The target is a NIL domain-containing protein from an unclassified Sphingopyxis; the sequence used may represent just one domain. Its binding site combines a β-strand, a neighbouring helix and adjoining loops into a largely nonpolar surface.

Target sequence: MTRQFRIVAYPDPQTLPRIIGVFAQRSLIPATLAARLCDGMVQIEVGFDDLDPATAAIVTAKLHEAVLVASARCDVIENAEDGCGAPATPTAAAA

Starting minibinder, 70 residues: MKEPKKIKFIFELEDGEPVEIELKIGEGKSATAYIEGNTLTITLKGKIPAELFEAMATILWSALLRRAQQ

All structures and binding effects described here were computed, and none was measured.

In the starting model, binder residues N38, L40, I42 and L44, in and beside strand 4, formed backbone hydrogen bonds with target L37, A35, L33 and A31, respectively. Binder helix 1 covered the adjacent surface, placing F53 against target I20, P30 and L33, and W61 among target P13, L16, A35, L37 and V42. Each trial modified the best design so far, called the template.

## Trial 1: Strand and helix together

T41→L/L44→W/E54→L/W61→Y gave a far poorer predicted binder, with no reliable bound arrangement. In the template, W61 had hydrogen-bonded to the backbone of target D12, and binder L44 had rested on target P30. Shrinking one side chain while enlarging the other may have spoiled the fit, but no change was isolated.

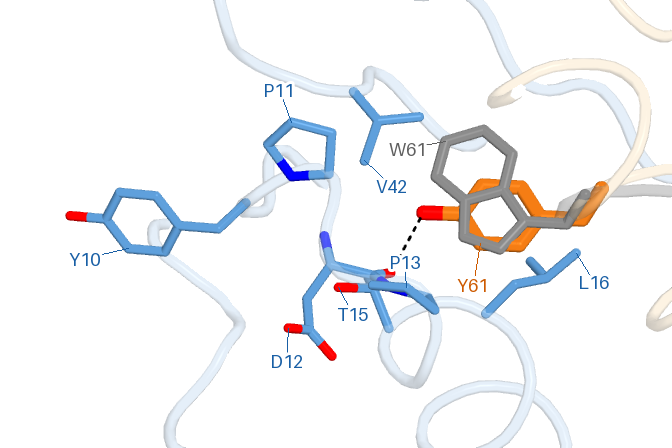
W61→Y near target P11, D12, P13, L16 and V42, with the old side chain gray, the new one orange and target residues blue. In every panel, a dashed line is a polar contact in that particular model; a bond that most other predictions lack is treated as absent in the text.

## Trial 2: Position 57

With A57→E, predicted affinity fell steeply. The helix alanine had lightly touched target L16 and I20, whereas the variant could not be placed reliably. Glutamate probably brought too much bulk and an unpaired charge into a tight, nonpolar space.

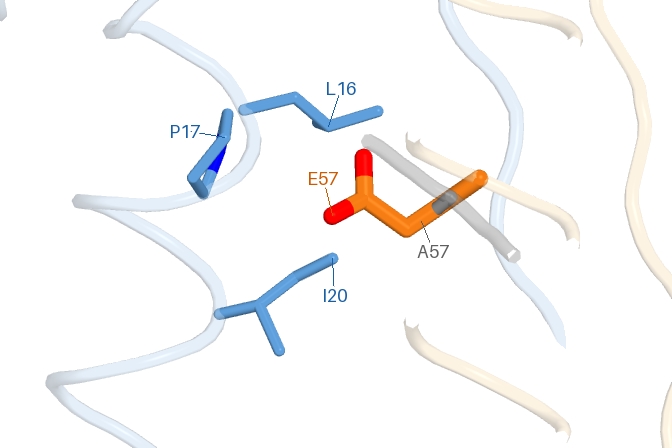
A57→E beside target L16, P17 and I20.

## Trial 3: Position 62

S62→E left predicted binding about the same, and the template was retained. The helix serine had grazed target P13, and glutamate made no lasting contact. Unlike position 57, this peripheral site apparently let a charge remain in water.

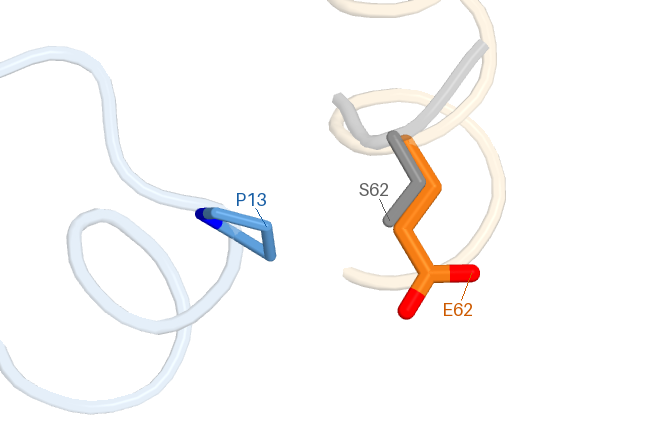
S62→E beside target P13.

## Trial 4: Strand, loop and helix

L40→W/I42→L/I48→E/E54→K was computed to be unfavorable. Binder K54 reached target G21 and A24 as well as I20, but the binder shifted, and its positions 38, 40 and 42 lost their backbone hydrogen bonds. The added helix contacts apparently could not compensate for disrupted strand pairing.

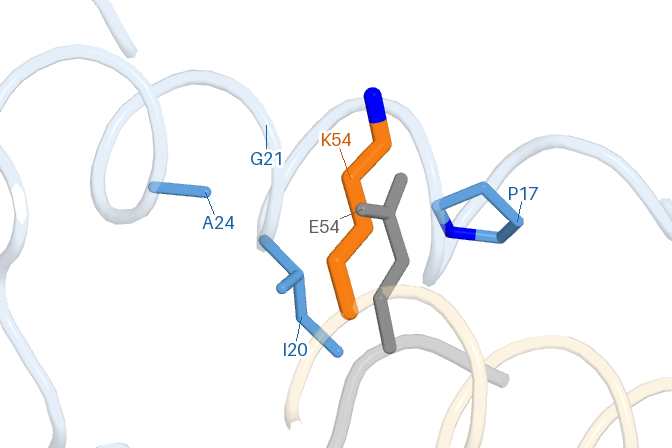
E54→K with target P17, I20, G21 and A24.

## Trial 5: Position 61

W61→F had little effect on predicted affinity, so tryptophan stayed. Phenylalanine, lacking the indole NH, lost the hydrogen bond to target D12. It also gave up target P13 and L37, but kept L16, A35 and V42 and added T15. Aromatic packing thus seemed sufficient without that bond.

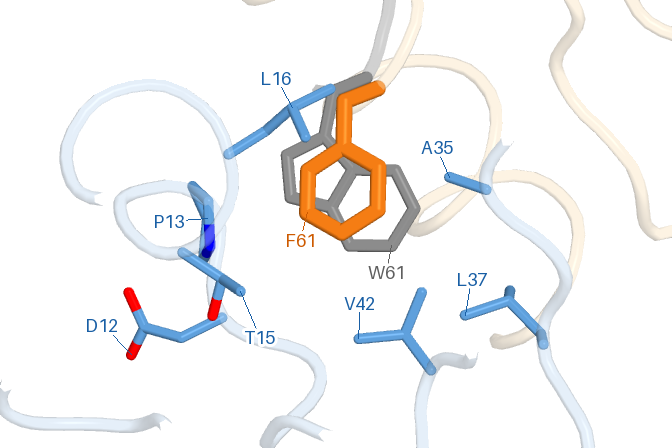
W61→F among target D12, P13, T15, L16, A35, L37 and V42.

## Trial 6: Positions 42, 53, 54 and 64

Predicted binding was much weaker after I42→N/F53→L/E54→N/L64→I, and no dependable complex emerged. Binder I42 and F53 had both lain against target L33. A polar amide and a smaller side chain may have covered that patch poorly, although the other changes could have contributed.

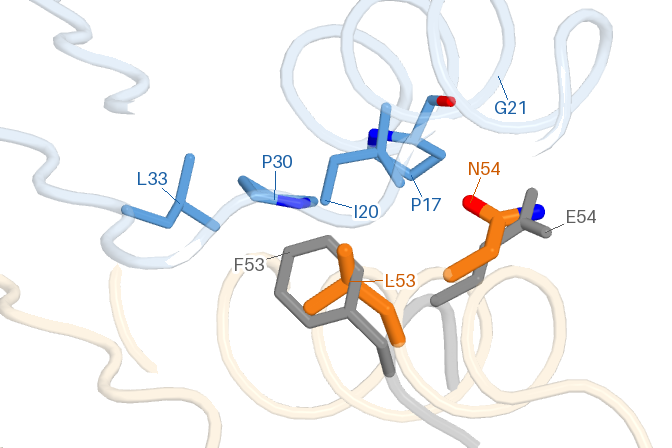
F53→L/E54→N near target P17, I20, G21, P30 and L33.

## Trial 7: Positions 14, 44, 53 and 54

E14→K/L44→T/F53→Y/E54→M produced a better predicted binder, which became the template. Binder T44 kept the strand pairing with target A31, and its hydroxyl replaced leucine's packing with a hydrogen bond to the backbone of target P30. Binder Y53 still met target I20 and P30, exchanging L33 for I29.

Binder M54 covered target P17 in addition to I20, plausibly suiting these nonpolar residues better than glutamate had. Position 14, in binder strand 1, had no persistent target contact before or after. The gain could be credited only to the set.

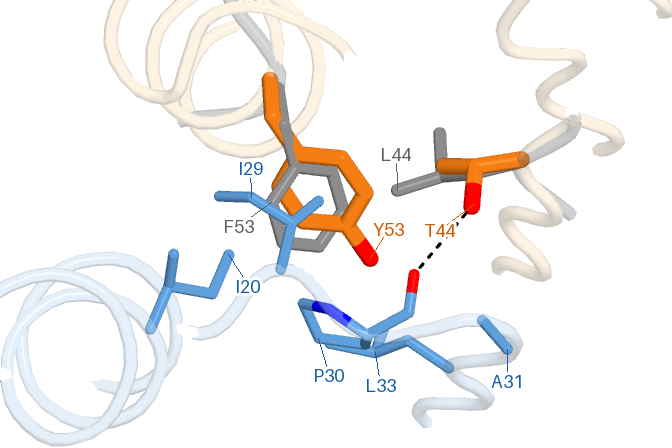
F53→Y/L44→T with target I20, I29, P30, A31 and L33.

## Trial 8: Positions 39, 48, 54 and 64

T39→P/I48→M/M54→N/L64→V was expected to hurt greatly, and modelling found no convincing complex. Proline lacks a backbone NH and may have distorted binder strand 4 near target R36. Asparagine also removed the methionine that had covered target P17 and I20, while valine shortened a side chain facing target L37. These effects could not be separated.

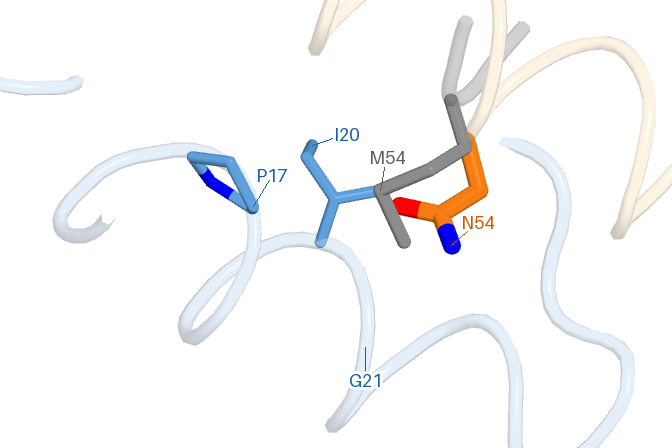
M54→N beside target P17, I20 and G21.

## Trial 9: Position 53

Y53→R alone made predicted binding far weaker. The tyrosine ring had lain against target I20, I29 and P30; with arginine, the binder had no reliable placement. A flexible, charged side chain was probably a poor substitute on this hydrophobic patch.

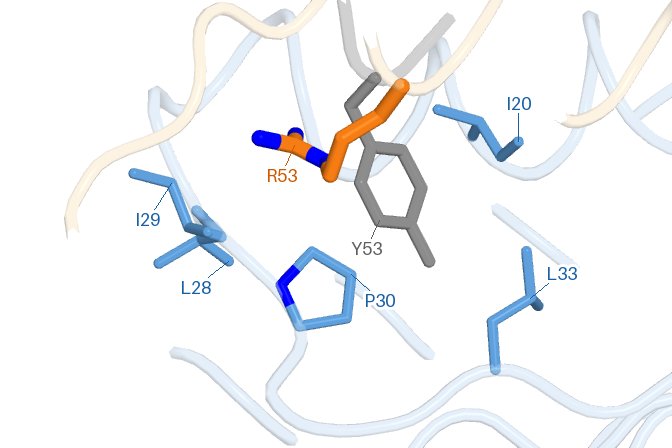
Y53→R among target I20, L28, I29, P30 and L33.

## Trial 10: Positions 44, 47, 50 and 68

T44→V/K47→L/A50→V/A68→S was computed to be roughly neutral and was not adopted. Binder V44 lost the hydrogen bond to target P30 but met I29, and binder V50 sat more closely against target A24 and I29. Loop position 47 lost a faint contact with target S27, while position 68 still brushed target L37. New packing may have offset the lost bond.

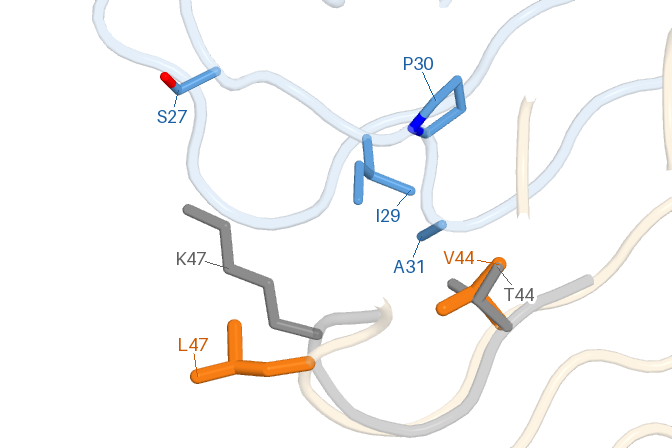
T44→V/K47→L near target S27, I29, P30 and A31.

## Trial 11: Position 48

Predicted affinity hardly moved with I48→M, and the template stood. Both side chains only skimmed target I29 from the binder loop. This suggested that the loss in trial 8 had depended on its other changes.

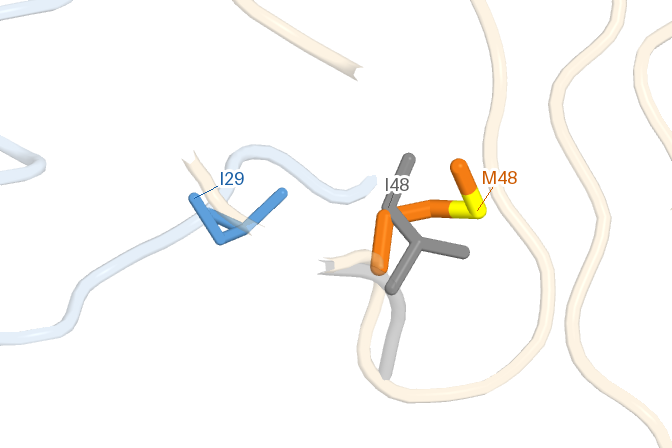
I48→M beside target I29.

## Trial 12: Position 40

L40→Y was computed to be strongly unfavorable. Tyrosine preserved the backbone hydrogen bond to target A35 and added packing against L16 and A35, while binder T41 gained contact with target A34. These contacts did not explain the loss; crowding or burial of the hydroxyl was possible.

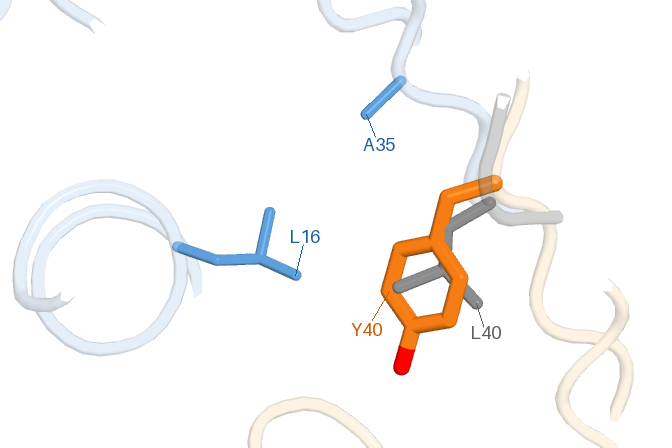
L40→Y with target L16 and A35.

## Trial 13: Position 58

Predicted affinity rose with T58→R, and the change entered the template. Like threonine, arginine rested on target P17, presumably through the nonpolar part of its side chain. Nearby, binder W61 gained a hydrogen bond to the backbone of target P13, while binder N38, W61 and L65 lost packing against target L37, A35 and D12, respectively. A subtle reseating of the helix may have helped, but the contacts left the cause uncertain.

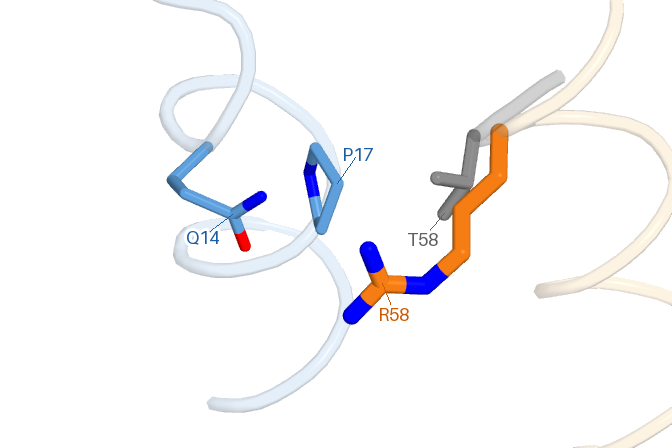
T58→R beside target Q14 and P17.

## Trial 14: Positions 38, 53, 64 and 68

N38→D/Y53→W/L64→H/A68→G yielded a much poorer predicted binder without a trustworthy bound structure. Binder positions 38, 64 and 68 had all bordered target L37, which may have been ill suited to more polar neighbours. Glycine could also have loosened the helix, and tryptophan might have been too large for the tyrosine's site.

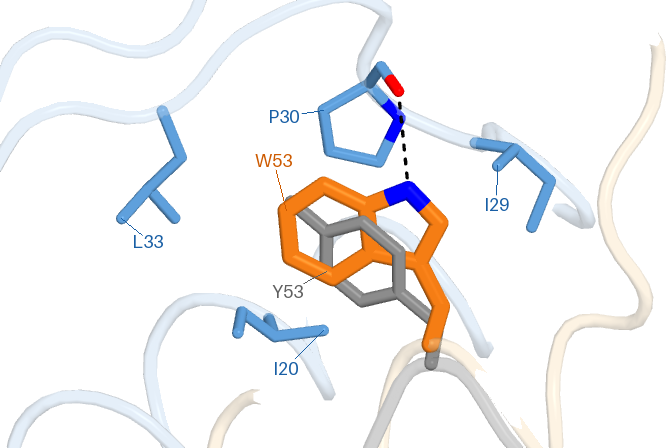
Y53→W among target I20, I29, P30 and L33.

## Trial 15: Positions 48, 53, 61 and 64

After I48→V/Y53→M/W61→L/L64→Y, predicted affinity fell sharply, and no well-defined complex remained. The set removed the rings that had covered target I20 and P30 at one end of the site and P13 and L16 at the other. Their replacements were still hydrophobic, suggesting that shape also mattered, though neither was tested alone.

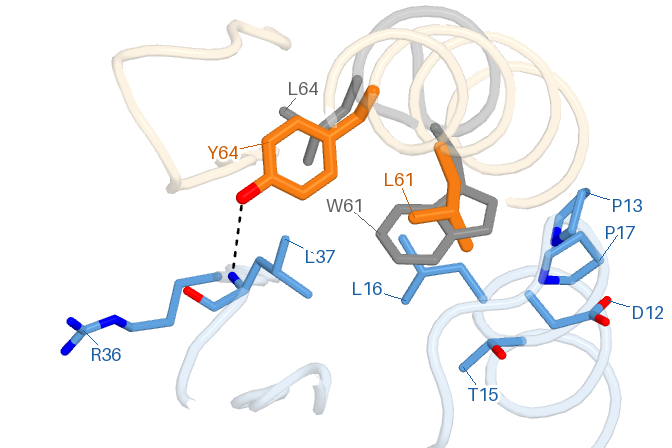
W61→L/L64→Y near target D12, P13, L16, R36 and L37.

## Trial 16: Positions 40, 50, 65 and 68

L40→F/A50→G/L65→M/A68→D was expected to hurt substantially. Binder F40 added packing against target L16, L33 and A35, but binder M65 lost target P13 and L37, and the charged D68 now lay against that leucine. Binder T44 lost its bond to target P30, and binder Y53 and M54 lost target I20 and P17, respectively. An aromatic residue at position 40 again accompanied a loss, here possibly compounded by the helix changes.

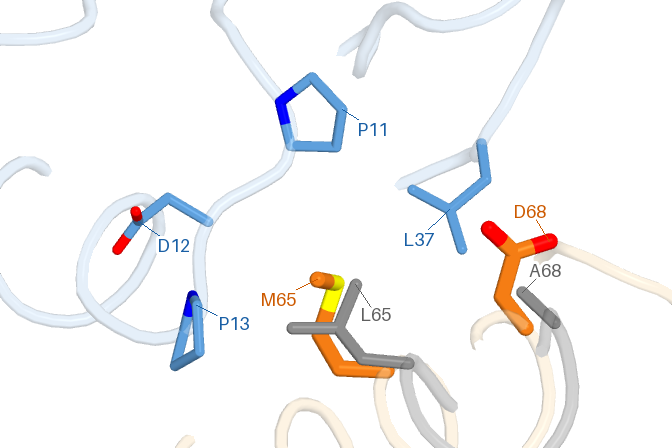
L65→M/A68→D with target P11, D12, P13 and L37.

## The resulting design

The best design came from trial 13 and carried E14→K/L44→T/F53→Y/E54→M/T58→R. It was a far better predicted binder than the starting design, with a confidently modelled interface.

Final sequence: MKEPKKIKFIFELKDGEPVEIELKIGEGKSATAYIEGNTLTITTKGKIPAELYMAMARILWSALLRRAQQ

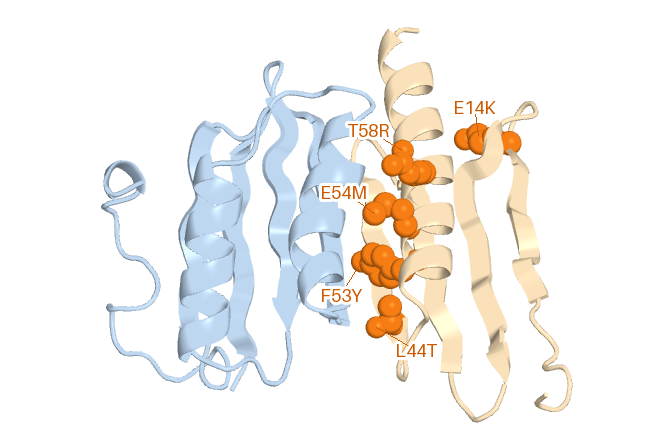
The final complex, with the target pale blue, the binder pale orange and side chains that differ from the start as orange spheres.

The predictions favored a binder that paired its backbone with the target strand through positions 38, 40, 42 and 44 and covered the adjoining nonpolar surface with a helix. On the binder strand, they favored leucine at 40 and isoleucine at 42, with threonine or possibly valine at 44. On the helix, they favored aromatic rings at 53 (tyrosine or phenylalanine) and 61 (tryptophan or phenylalanine), alanine over glutamate at 57, and arginine at 58. Methionine at 54 belonged to an improving set, and leucines at 64 and 65 covered target L37.

The predictions argued most directly against glutamate at 57, arginine at 53 and tyrosine at 40. Combined changes also cautioned against other aromatics at 40, proline in the pairing strand and replacing both helix rings with aliphatic side chains. Additional contacts alone did not ensure stronger predicted binding.